Substitutions in a minibinder against a cohesin domain-containing protein

The target is a cohesin domain-containing protein from Chloroflexota.

Target sequence: MPILATRANNVGSLEFVLVYDPAKLELAQVERGLLSGDALIDSSSPGPGRLWAGIIDINGMDGSGPVAVVKFKVRDNVGGTMPLSLESIYAYDANTLVDILTTTTPGEFSGARLTPLSPIVTFQ

Starting binder: QLLRRPPRFFAERNSLGILLRALKRSGDVARLTDLESYVDEDGRRRERVTYVDKDGRERTAVFDENGNEVPQ

Predicted complex (target, then binder):
């Protein structure tokens, strides 16, 4: 499942907490996305159903598309729908080092869908 | 173990902004290749960064939790 960014302009660092239902999904892996191909990415779990991810690129990330890819293992007997939301978002411009304002759009996981809806971070 | 604090000062302190500022201060970093968070012999938190400099050479630097470079 990609984590999407829109209107990234010279983003030097981005960190966030992805919130999911740990009874339905098990975290398997976190990888770079298309926008973070030359970045370093790190991740950890601050608690059940929470994934912190941090992305740093000294040259800045630009554009719209996947900033990270989160791979889940679906637990047995998953029914219904759950939101995939982003919290605790911090971002800084790679040159000015000023914090970048963001908004978020939650994603969604459904056992009936072939492709989940990705959460989105929108840079202002 | 669940009673121990996690070593995750990035999430708790917004530390990627601090690290970004520290790396940009030198002006010599062209690309990052590795990042390692650890606790040193004296119990101090450290960030080891491996990077390619402006001359294309691989370098390593260590930073404290405030973004100050620690002599190696």

All structures here are computed, and every effect on binding is a prediction that no experiment has checked.

The first mutant, A11Q, ranks about level with its parent, the best design so far. This binder loop position makes no lasting contact with the target as alanine or glutamine, so the added amide has no evident partner. Ala11 stays.

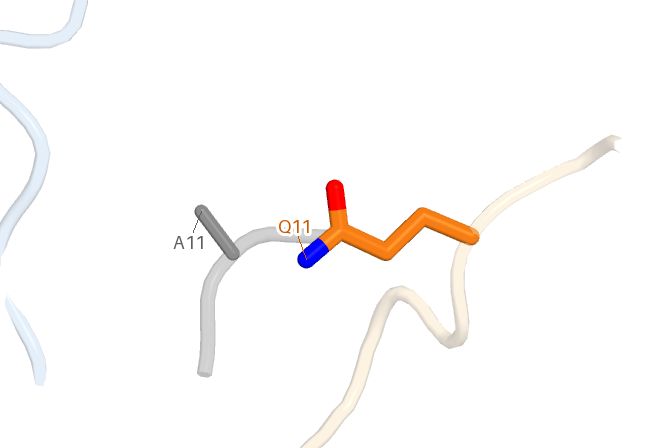
A11Q, with the old side chain in gray and the new in orange; target residues, blue in the close-ups, are too distant to appear here. Dashes in these pictures mark polar contacts in a single prediction; some don't hold up in repeat predictions, and the text doesn't count them.

L32F ranks far lower. Leu32, on the binder's first strand, rests against target Leu40 and Ile56, whereas the phenylalanine mutant cannot be placed reliably on the target. Both side chains are hydrophobic, so the likely difficulty is the size and shape of the ring.

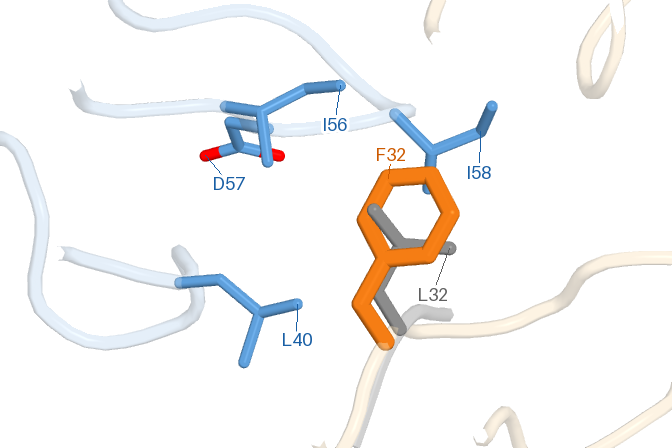
L32F beside target Leu40, Ile56 and Ile58.

L16N leaves computed binding about the same. Leu16, in the binder's first helix, lies against target Glu15, Gly54 and Ile55 and makes a backbone hydrogen bond to Glu15. Asparagine still touches Glu15 and Gly54 but hydrogen-bonds instead to the target backbone at Leu14 and Ile55. These bonds may offset the lost contacts, and the parent keeps leucine.

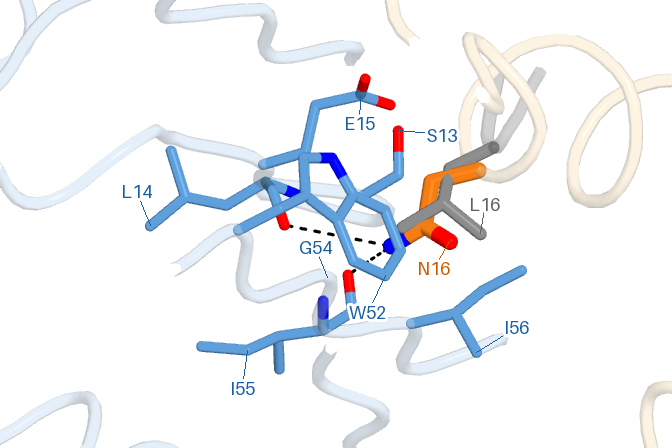
L16N among target Leu14, Glu15, Gly54 and Ile55.

With K24E, predicted binding is much weaker. Lys24, on the same binder helix, hydrogen-bonds to the backbone of target Ile58 and Ala94 while lying against Ile58 and Leu97. Glutamate retains only the Leu97 contact, and the binder shifts. A lysine can donate hydrogen bonds to backbone carbonyls and a carboxylate cannot, which probably explains much of the loss.

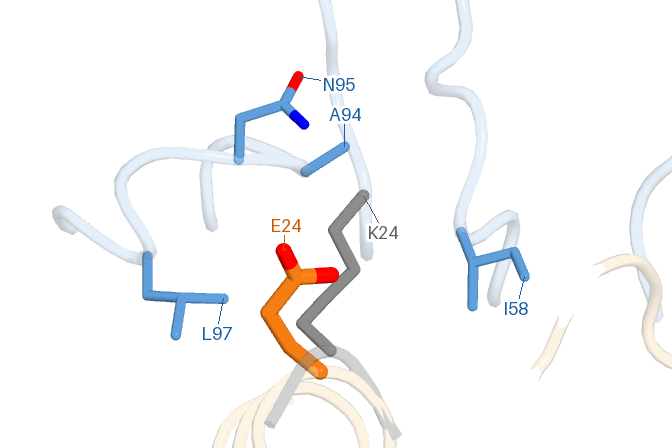
K24E with target Ile58, Ala94, Asn95 and Leu97.

A30N is predicted to be harmless but brings no gain, and it is not kept. On the binder's first strand, both residues make a backbone hydrogen bond to target Asn59, an interaction that needs no particular side chain.

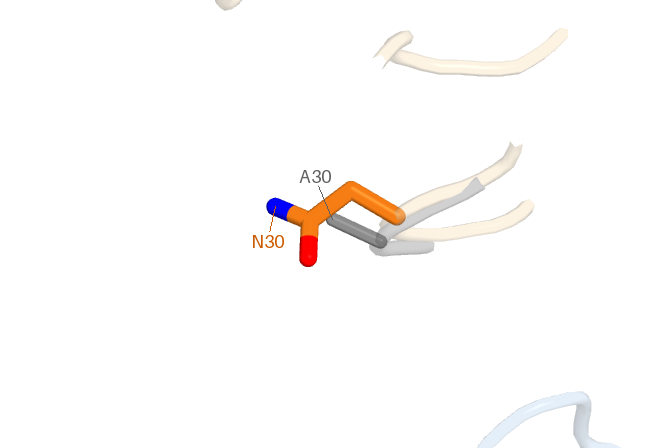
A30N, with no target residue near enough to be drawn.

L16M ranks higher and becomes the parent. Methionine preserves the binder helix's backbone hydrogen bond to target Glu15 and the packing against Glu15, Gly54 and Ile55, and it also reaches Trp52 and Ile56. Its longer, flexible side chain seems to cover more of this hydrophobic surface than branched leucine does.

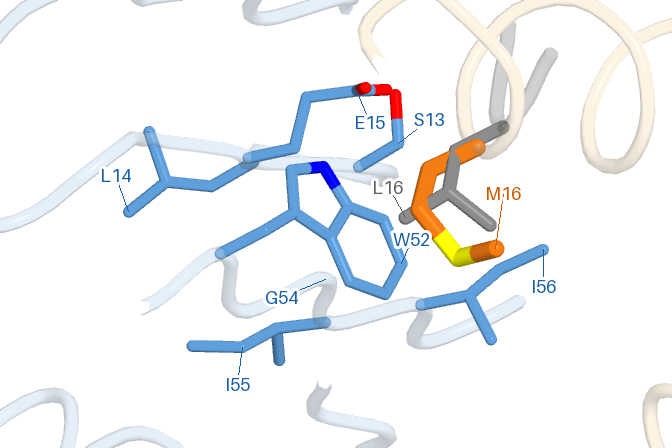
L16M among target Glu15, Trp52, Gly54, Ile55 and Ile56.

Computed binding goes up with V29Q, which is carried forward alongside Met16. Valine in this binder loop leans on target Ile58, while glutamine only grazes it. Elsewhere, binder Leu20 gains a contact with target Ile58 and loses one with Tyr92. The benefit may come from this repacking or from a polar group suiting the edge of the interface, but the contacts do not settle it.

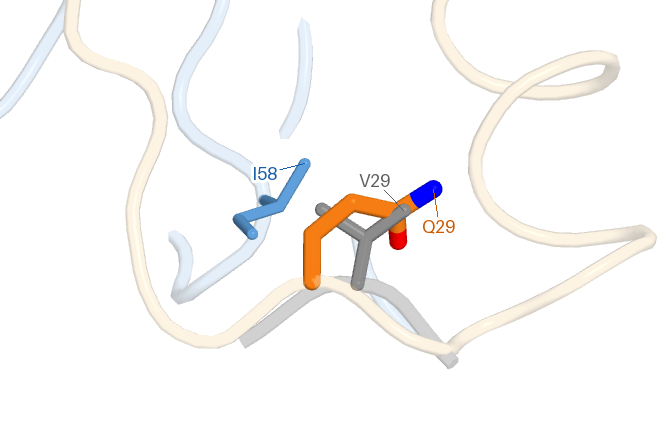
V29Q next to target Ile58.

The predicted effect of L19R is strongly negative. Leu19 in the binder helix sits against target Ile56, and with arginine no dependable arrangement of the complex emerges. A long, charged side chain is probably costly to bury against this nonpolar patch.

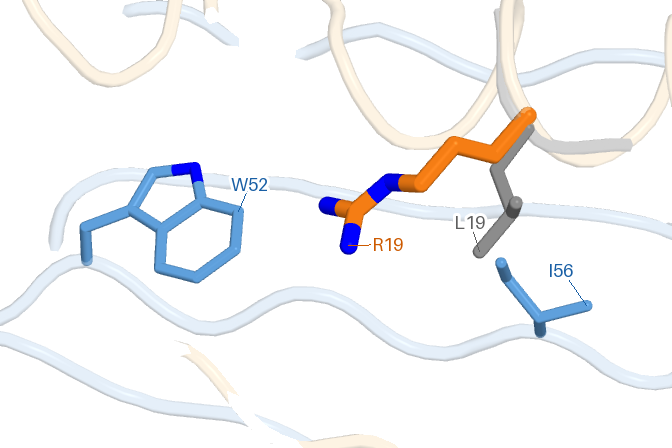
L19R near target Trp52 and Ile56.

Q29F ranks far below the parent. Phenylalanine, like glutamine, only brushes target Ile58, so the contacts do not explain the drop. A large ring with little to pack against might disturb the binder loop. Gln29 stays.

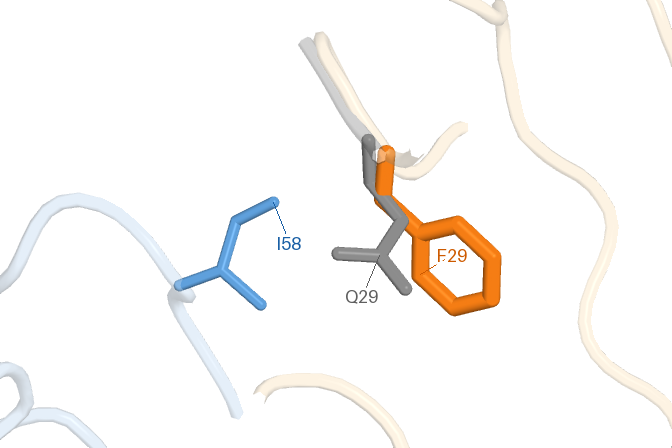
Q29F next to target Ile58.

E12W makes little difference to predicted binding. Neither glutamate nor tryptophan at this binder loop position holds a contact with the target, so the extra aromatic surface apparently goes unused.

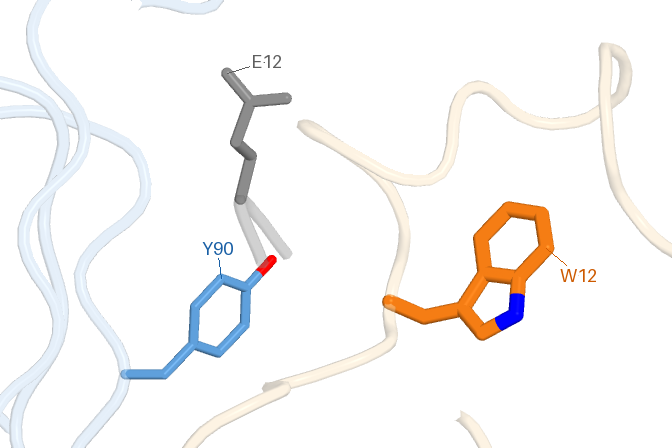
E12W with target Tyr90.

E12P also ranks alongside the parent. Proline touches target Trp52, where glutamate had no stable partner. Proline rings often pack well against aromatic side chains, but this added contact brings no clear advantage, and the binder keeps Glu12.

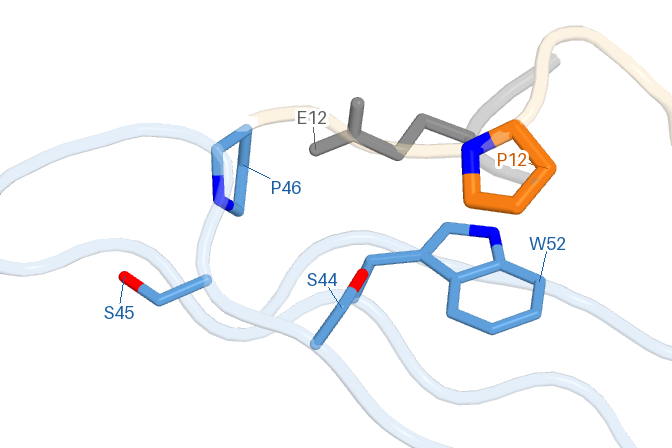
E12P near target Ser44, Ser45, Pro46 and Trp52.

For D42N in the binder, the predicted effect is neutral. The binder shifts on the target, but this loop residue has no persistent contact before or after, so its charge seems to matter little. The parent is unchanged.

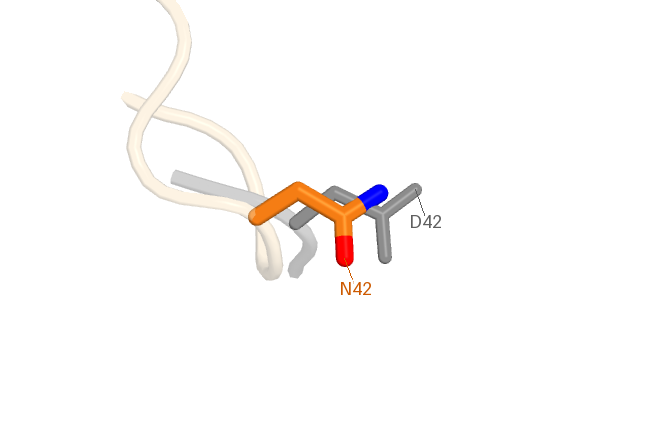
Binder substitution D42N, with no target residue within drawing distance.

K24F is predicted to be very harmful. The parent's lysine ties the binder helix to the backbone of target Ile58 and Ala94, whereas the mutant has no convincing bound position. Phenylalanine offers hydrophobic surface but, like glutamate, no side-chain hydrogen bond donor. Together the two mutants suggest that lysine's amino group matters here.

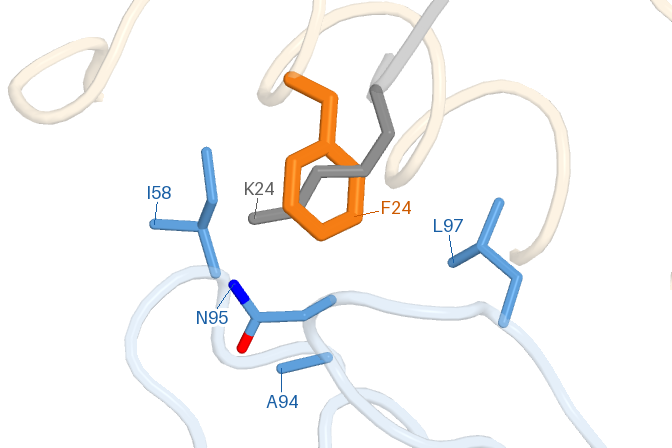
K24F with target Ile58, Ala94, Asn95 and Leu97.

Computed binding holds steady with E12Q, which is not retained. Glutamine, like glutamate, makes no lasting target contact. Three quite different replacements have now left the ranking about the same, marking this binder loop position as tolerant.

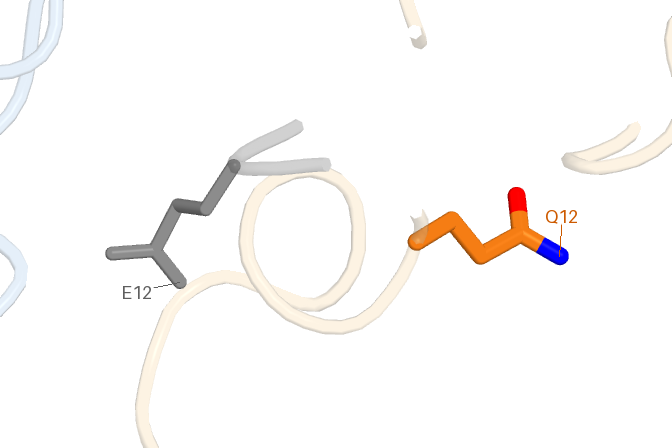
E12Q, with no target residue close enough to show.

L32K sends computed binding sharply down. In the current parent, Leu32 on the binder strand contacts target Leu40, Ile56 and Ile58, and with lysine the placement of the binder becomes uncertain. A charge probably suits these nonpolar neighbors poorly. Since phenylalanine also fares badly, the site appears to select for shape as well as hydrophobicity.

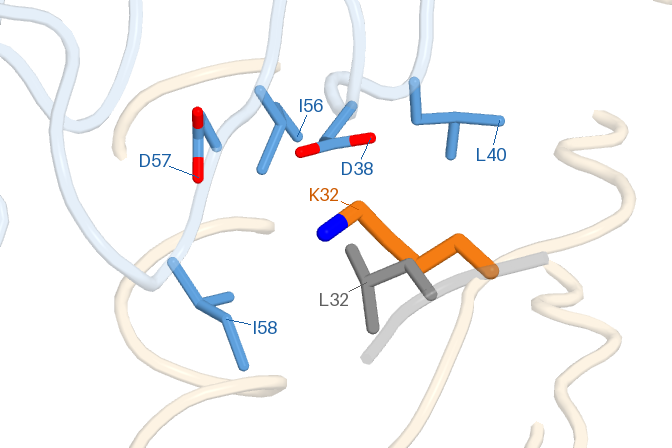
L32K beside target Asp38, Leu40, Ile56, Asp57 and Ile58.

S37D ranks about the same as the parent and is not carried forward. Ser37, on the binder's first strand, hydrogen-bonds to target Asp42, and aspartate replaces that bond with two negative charges close together. The binder also shifts, and its Ala11 gains a contact with target Trp52, which may compensate for the expected repulsion.

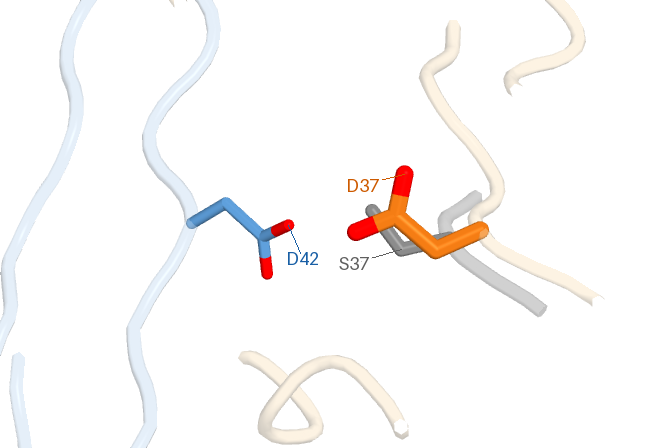
S37D opposite target Asp42.

The best design overall is L16M/V29Q, which ranks higher than the starting binder and has a confidently predicted interface.

Final binder: QLLRRPPRFFAERNSMGILLRALKRSGDQARLTDLESYVDEDGRRRERVTYVDKDGRERTAVFDENGNEVPQ

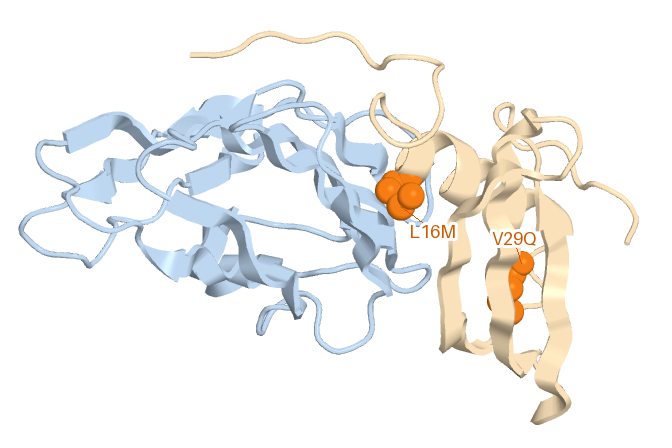
The final complex, with the target in pale blue, the binder in pale orange and the L16M/V29Q side chains as orange spheres.

The predictions favor a binder that covers the target's hydrophobic surface around Ile56 with aliphatic or flexible nonpolar side chains. At binder position 16, methionine is preferred, reaching target Trp52 and Ile56 while its backbone bonds to Glu15, and leucine and asparagine are both tolerated. Binder positions 19 and 32 favor leucine over the replacements tried, and position 24 favors lysine, which bonds to the target backbone at Ile58 and Ala94. At the edge of the interface, binder position 29 does best with glutamine.

The modeled interface also includes binder Asn14 against target Tyr90 and Tyr92, binder Leu20 against target Ile56, Ile58 and Leu97, binder Arg21 against target Leu97, and binder Leu35 against target Leu40, although no mutant tests these positions. The substitutions tried at binder positions 11, 12, 30, 37 and 42 change little. The predictions argue against a positive charge at binder position 19 or 32, a phenylalanine ring at 24, 29 or 32, and an acidic residue in place of Lys24.